Scientist: The target is a peptidoglycan binding-like domain-containing protein: MRIHGRTLRGAAIALSLAAAGTLAMGTGPASAKVSDGWVRGYDTWTDDWNDEGVLSQYNYSASNAVGLWQRILVAEGAKLDNGSNFVVNNIDCYFGDKTHQATMNLQKRWGLTADGKVGSGTFGRANKNLFKNFGSTVRGETLHLTYKAGDGTIEHFSRNTEGKYRFLDMQNNERQAGYTYRTCRT

The starting minibinder has 89 residues: MEERRRKRYALLAQLAADMAELSAFMATLPRGSYSFSLTNALYVEMKIAYRYFVEKGDAASEEDINNMLEYLAEAARIFEEIKEEEARK

Modelled complex:
Amino acid sequence: MRIHGRTLRGAAIALSLAAAGTLAMGTGPASAKVSDGWVRGYDTWTDDWNDEGVLSQYNYSASNAVGLWQRILVAEGAKLDNGSNFVVNNIDCYFGDKTHQATMNLQKRWGLTADGKVGSGTFGRANKNLFKNFGSTVRGETLHLTYKAGDGTIEHFSRNTEGKYRFLDMQNNERQAGYTYRTCRT
Amino acid sequence: MEERRRKRYALLAQLAADMAELSAFMATLPRGSYSFSLTNALYVEMKIAYRYFVEKGDAASEEDINNMLEYLAEAARIFEEIKEEEARK
């Protein structure tokens, strides 16, 4: 289901996937944000995910951080190998085979190494689709962001007063994207 | 009366109207359906925004108000597509 039209201020117009740049090689320490326990950032949001991950079938595979990534897979209409979409009912915060397939296929669409693992390159590419909605970049204040997928689909994310990212689970409850716990169950 | 204050009241009115329309449409849908989930996500996001702009009051920036008004325009297009998809069933 594609919606194209007027876009949010700044960058939404014609930010088709064709304009996506290549992500930087050579990520910072892969576990820097993991030692903090959450998908986290502060100040300008535009690089908050450049040092996140790795998420995979073997790394943090049962975590709310996976749930945040799964919400991105839904927003992007990422495909399973059988051609069907990754959907809201798949946001279970578990990095299983469907999450691996959808990640690999989205990486192919984005021109990235399609290894099915969400490191800083893949997370950082998704970060380019975040735009400010309302709130503040000041540390200690909440920032509300709109994720804009390539087809015009929009999703809400927020960064709370501690810099922790929040996403909607499959029941549309807000969850914090922690690496060490899983609360988004059916 | 500042232009920004007028815009904030207009935004709150639009949020309330859109939330009512989304809620009425959700009432026609099965709770487990994809269309319910999509519509409810828009509703939840508007509810979060409504609370924010009420609590922020006169301190809400013009940039934030304008961004949310533009978000509402985009959400309206998404909602129309959800309704069209349901009508095809």
């Amino acid at each position: 289901m594609r919606i194209h039209g007027r876009t949010l201020r700044g960058a939404a117009i014609a930010l088709s996937l064709a304009a996506a740049g290549t992500l930087a090689m050579g990520t910072g320490p892969a576990s820097a944000k993991v030692s903090d326990g959450w998908v986290r950032g502060y100040d300008t949001w535009t690089d908050d995910w450049n040092d996140e991950g790795v998420l995979s079938q073997y790394n943090y595979s049962a975590s709310n951080a996976v749930g945040l990534w799964q919400r991105i897979l839904v927003a992007e209409g990422a495909k399973l190998d059988n051609g069907s979409n990754f959907v809201v009912n798949n946001i279970d915060c578990y990095f299983g085979d469907k999450t691996h397939q959808a990640t690999m296929n989205l990486q192919k669409r984005w021109g990235l190494t399609a290894d099915g693992k969400v490191g800083s390159g893949t997370f950082g590419r998704a970060n380019k689709n975040l735009f400010k909605n309302f709130g503040s970049t000041v540390r200690g204040e909440t920032l509300h962001l709109t994720y804009k997928a390539g087809d015009g689909t929009i999703e809400h994310f927020s960064r709370n007063t501690e810099g922790k990212y929040r996403f909607l689970d499959m029941q549309n409850n807000e969850r914090q994207a922690g690496y060490t716990y899983r609360t988004c169950r059916t | 009366m500042e232009e920004r204050r007028r815009k904030r009241y207009a935004l709150l009115a639009q949020l309330a109207a859109d939330m009512a329309e989304l809620s009425a449409f959700m009432a026609t849908l099965p709770r487990g359906s994809y269309s319910f989930s999509l519509t409810n996500a828009l509703y939840v996001e508007m509810k979060i925004a409504y609370r924010y702009f009420v609590e922020k009051g006169d301190a809400a920036s013009e940039e934030d108000i304008n961004n949310m008004l533009e978000y509402l325009a985009e959400a309206a297009r998404i909602f129309e597509e959800i309704k069209e998809e349901e009508a095809r069933k």

How does it sit?

Colleague: Its second and third helices lie against the target's strands. Binder A49, Y52, F53, D64 and M68 surround target F134, while binder Y71 and I78 rest on target I154. The binder's E63 and D64 form salt bridges with target K132. These structures and all effects on binding are a model's presumably reasonable guesses, not measurements.

Scientist: What do the binder changes K47R and E81R do?

Colleague: Neither original residue has a steady target partner. The pair is predicted to strengthen binding and becomes the running best. R47 grazes target N172, R81 hydrogen-bonds to the target's D151 backbone, and binder R31 gains a bond to the M170 backbone there too. Arginine's reach may help, though neither change is tested alone.

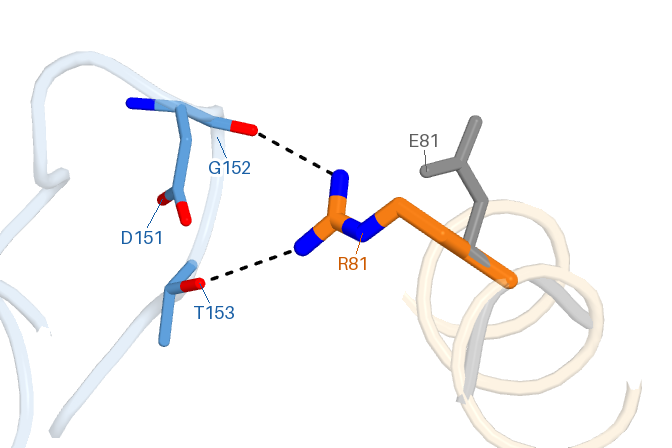
E81R near target D151, G152 and T153, with the old binder overlaid on the new pose, the old side chain gray, the new orange and target residues blue. Dashes in these pictures mark polar contacts in a single prediction; the description keeps to bonds found in a majority of the models.

Scientist: And R47M with Y52I?

Colleague: R47 brushes target N172, and Y52 lies against target F134. The calculation strongly disfavors the pair. No reliable pose emerges, so blaming the lost aromatic ring is only an inference.

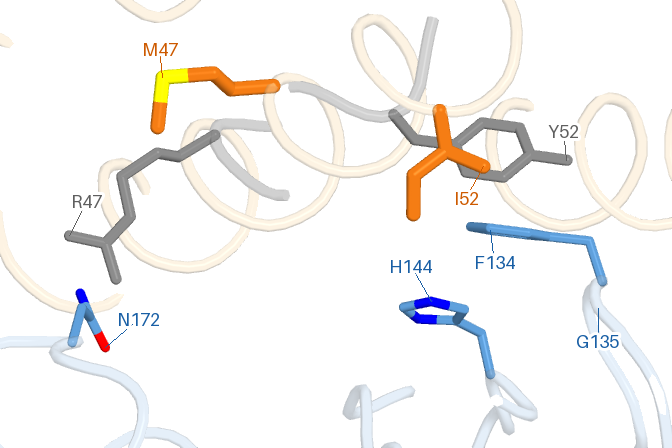
Y52I and R47M with target F134, G135, H144 and N172.

Scientist: What about D64Q and R81I?

Colleague: D64 engages target K132, F134 and the G135 backbone, while R81 bonds to target D151. The predicted effect is strongly negative. The binder cannot be placed with confidence, perhaps because two polar anchors are altered at once.

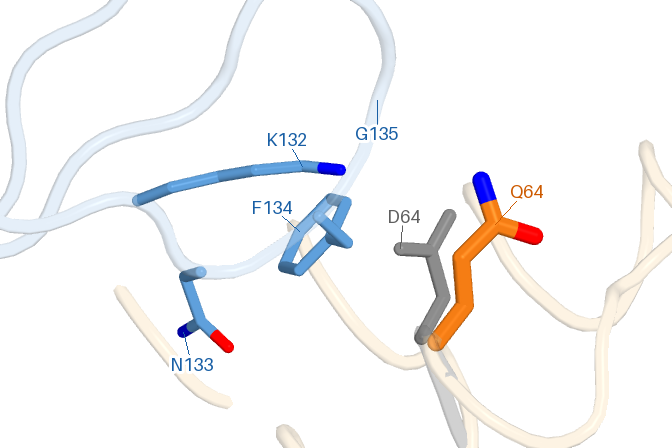
D64Q overlaid on the earlier pose, beside target K132, N133, F134 and G135.

Scientist: How does a round with R31S, A49W and I78Y go?

Colleague: R31 bonds to target N89 and M170, A49 touches target F134, and I78 lies along target G152 to I154. These changes are expected to reduce affinity greatly. S31 has no lasting contact, W49 keeps target F134 and bonds to H156, and Y78 retains target T153 and I154. Binder Y34 also leaves target V74 and G77. Lost loop bonds or crowding by the larger rings could be responsible.

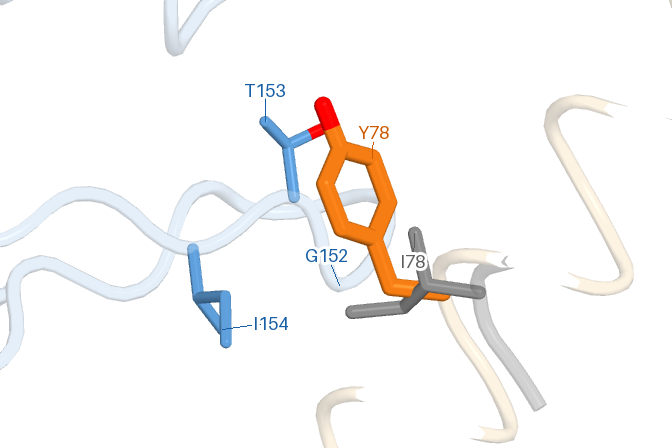
I78Y with target G152, T153 and I154.

Scientist: And V44R with A49L?

Colleague: V44 sits against target L168 and N172, and A49 against target F134. Binding is predicted to weaken sharply. There is no trustworthy pose to inspect, but both replacements are larger, so space may be tight.

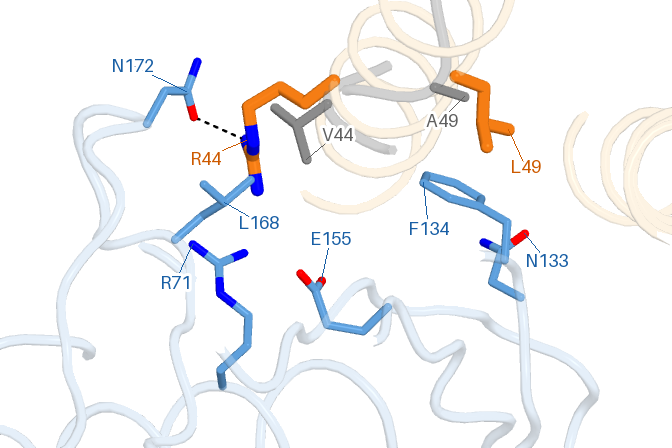
V44R and A49L with target R71, F134, E155, L168 and N172.

Scientist: What does Y52K do alone?

Colleague: It replaces a ring resting on target F134, and the calculation heavily disfavors it. The binder adopts a different pose, with K52 finding no steady partner. A charged, flexible chain apparently cannot replace that aromatic packing.

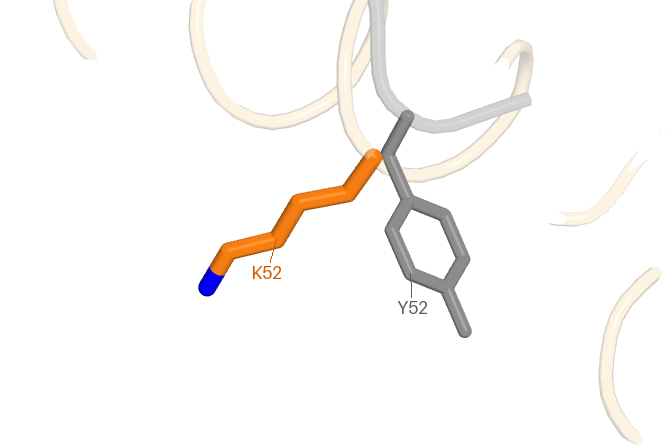
Y52K, with the old binder overlaid on the new pose.

Scientist: And E74Q?

Colleague: Binder E74 forms a salt bridge with target K148. Predicted binding is about unchanged, so the running best still carries only K47R and E81R. Q74 bonds to the target's G152 backbone, possibly offsetting the lost bridge.

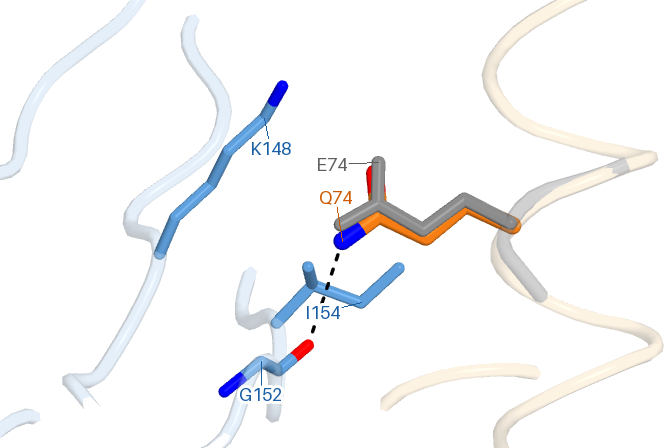
E74Q with target K148, G152 and I154.

Scientist: What happens with Y34I?

Colleague: Y34 bonds to the backbones of target V74 and G77 and also touches N85 and V87. The change is expected to enhance affinity and joins the running best. I34 settles against target V87 and V88 as the pose shifts. Binder S37 trades target V88 for N172, and binder Y52 and E74 gain target G135 and I154 respectively. Some other contacts disappear, so the benefit may lie in the overall seating.

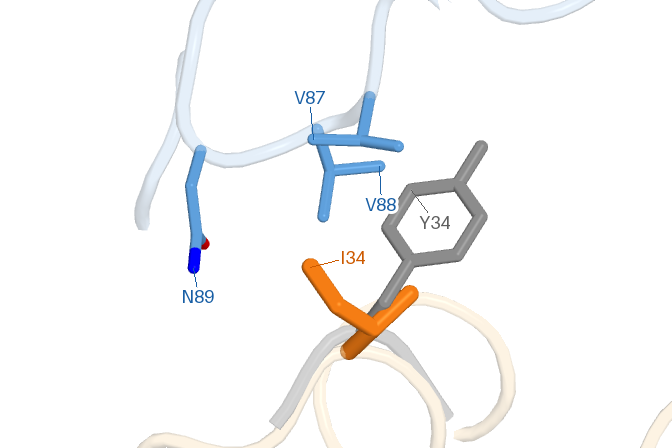
Y34I near target V87, V88 and N89, with the old binder overlaid on the new pose.

Scientist: How about I48L?

Colleague: I48 lightly contacts target H144, H156 and E174. The predicted effect is negative. L48 leans on target H144, the pose moves, and binder R81 loses its bond to target D151, although binder E45 and N67 gain bonds. Leucine's different branching may seat the helix less well.

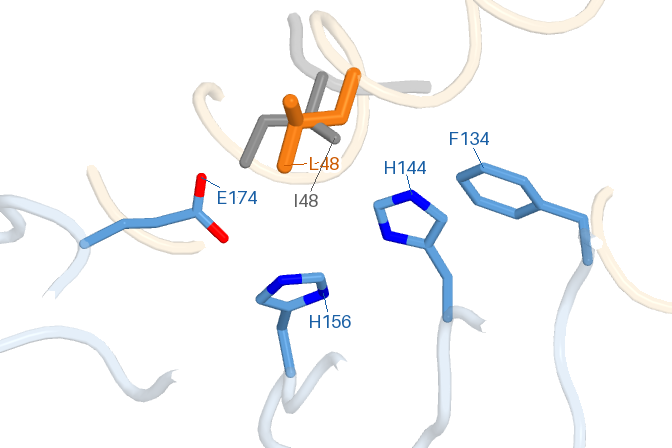
I48L with target F134, H144, H156 and E174.

Scientist: What of I34R, A41G and V44G together?

Colleague: I34 touches target V87 and V88, A41 grazes target R71, L168 and N172, and V44 meets target L168. This round is favored by the calculation, and all three changes enter the running best. R34 forms a salt bridge with target D151, bonds to the V74 and A75 backbones and touches N85. Both glycines make only faint contact. In the shifted pose, binder F36 and S37 engage target V88. Smaller residues may let the helix settle while arginine anchors it, but their contributions cannot be separated.

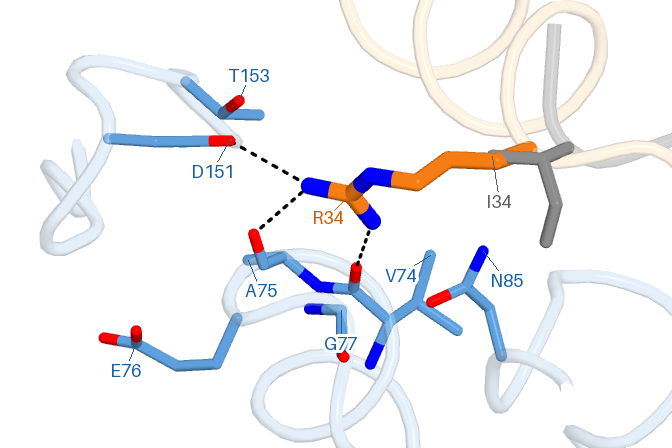
I34R near target V74, A75, N85 and D151, with the old binder overlaid on the new pose.

Scientist: And E45F with I78L?

Colleague: E45 bonds to target N133 and T146 and touches H156, while I78 rests on target I154. Expected affinity hardly moves, and neither is kept. F45 spreads across the target's strands, including F134 and H156, whereas L78 only skims target G152 to I154. Added packing may balance the lost hydrogen bonds.

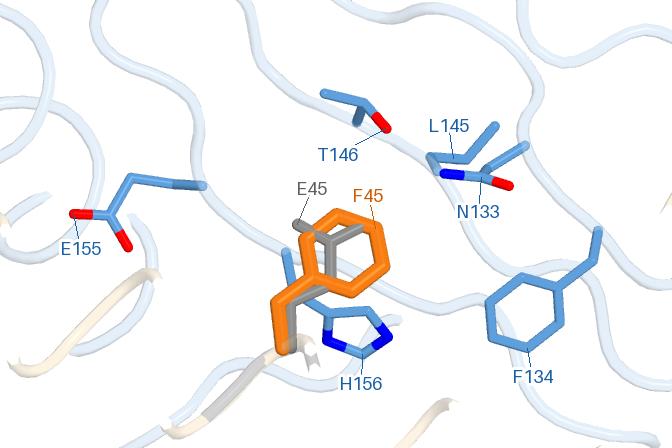
E45F with target N133, F134, L145, T146, E155 and H156.

Scientist: What do R31E, N40Q and N67D do?

Colleague: R31 bonds through its backbone to target N89, N40 bonds to target R71 and N172, and N67 to the target's N133 backbone. The calculation is indifferent, so the running best stands. E31 makes only glancing contact, Q40 keeps both partners and adds target V88 and M170, and D67 pairs with target K132. Gains and losses may cancel.

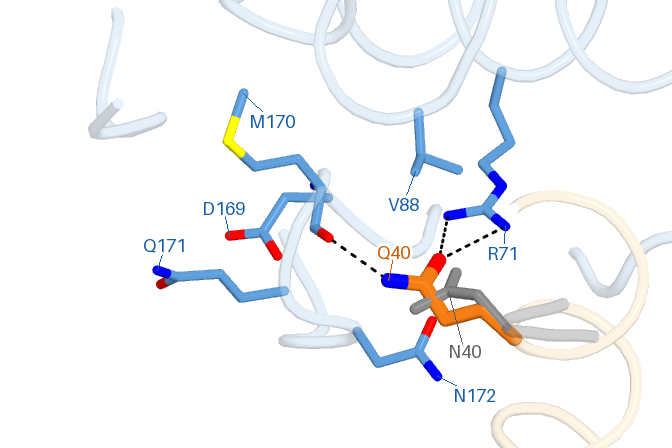
N40Q with target R71, V88, M170 and N172.

Scientist: Suppose N40Q is combined with E45F?

Colleague: Again, N40 bonds to target R71 and N172, and E45 to target N133 and T146. The predicted effect is neutral, and neither carries forward. Q40 engages target M170 and N172, F45 covers target N133, F134 and H156, and binder R31 loses its bond to target N89. Both positions seem to accept alternative chemistry.

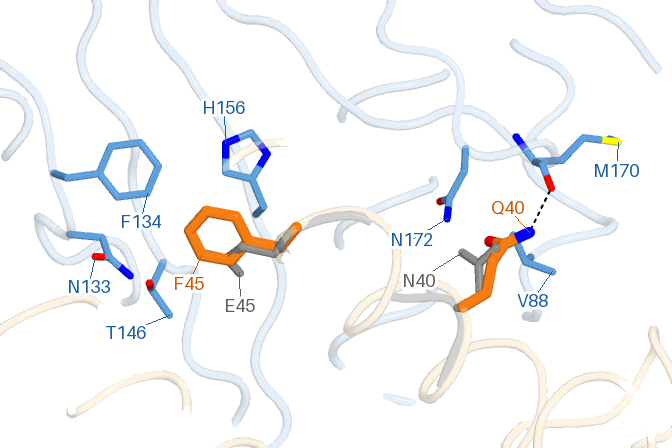
E45F and N40Q with target N133, F134, H156, M170 and N172.

Scientist: How do R34E, E45M and E55K fare?

Colleague: R34 holds target D151, V74, A75 and N85, E45 bonds to target N133 and T146, and E55 has no steady partner. The set is predicted to weaken binding. E34 retains only target N85, M45 touches target I154 and H156, and K55 stays unengaged. Reversing the charge that paired with target D151 is a plausible cause, though it is not isolated.

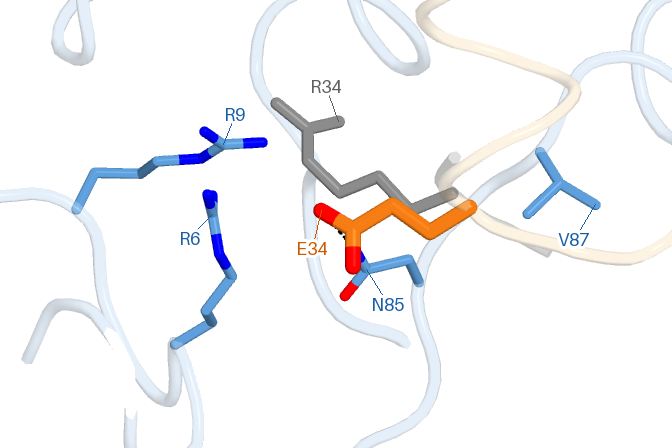
R34E near target R6, R9, N85 and V87, with the old binder overlaid on the new pose.

Scientist: And Y52F, E63I and Y71N?

Colleague: Y52 contacts target F134 and H144, E63 pairs with target K132, and binder Y71 lies on target I154. Affinity is expected to stay similar, so the running best remains. F52 keeps both partners and adds target G135, I63 disengages, and N71 bonds to target N133 and T146. This suggests that the ring at position 52 matters more than its hydroxyl.

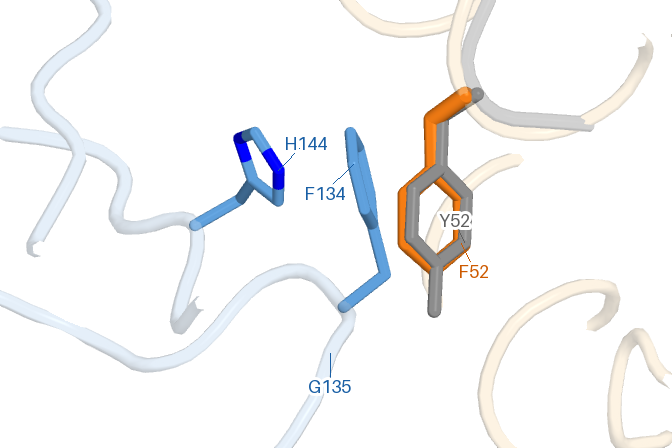
Y52F with target F134, G135 and H144.

Scientist: Which design is best overall?

Colleague: The one carrying Y34R, A41G, V44G, K47R and E81R relative to the start. It is predicted to bind far more strongly, and its interface is modelled with confidence: MEERRRKRYALLAQLAADMAELSAFMATLPRGSRSFSLTNGLYGEMRIAYRYFVEKGDAASEEDINNMLEYLAEAARIFERIKEEEARK

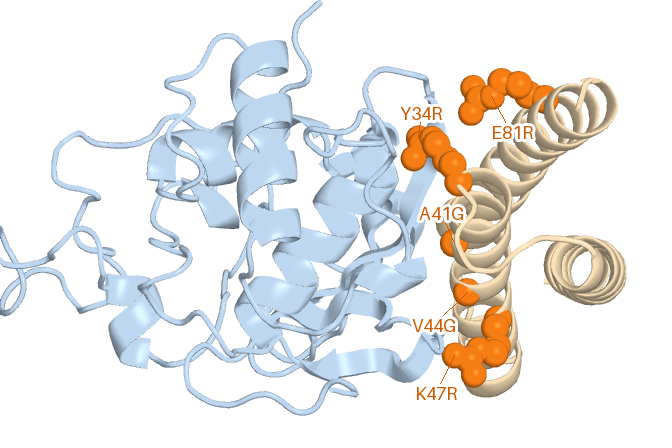
The final complex, with the target pale blue, the binder pale orange and side chains that differ from the start as orange spheres.

Scientist: So what does this target want from a binder?

Colleague: The predictions favor a largely hydrophobic enclosure for target F134, built from binder A49, F53, M68 and an aromatic ring at 52. Binder L42, Y71 and I78 cover target I154, and isoleucine is preferred to leucine at binder position 48. Polar anchors surround this packing: binder R34 and R81 reach target D151, R47 bonds to the target's N172 backbone, and D64 to its G135 backbone. Glycines at binder positions 41 and 44 are favored in combination with R34, while 40, 45, 63, 67, 71 and 74 appear more tolerant.

The calculation argues most directly against lysine at 52. Combined changes also suggest, less certainly, avoiding bulk at 44 and 49, an acid at 34, and replacing D64 and R81 together.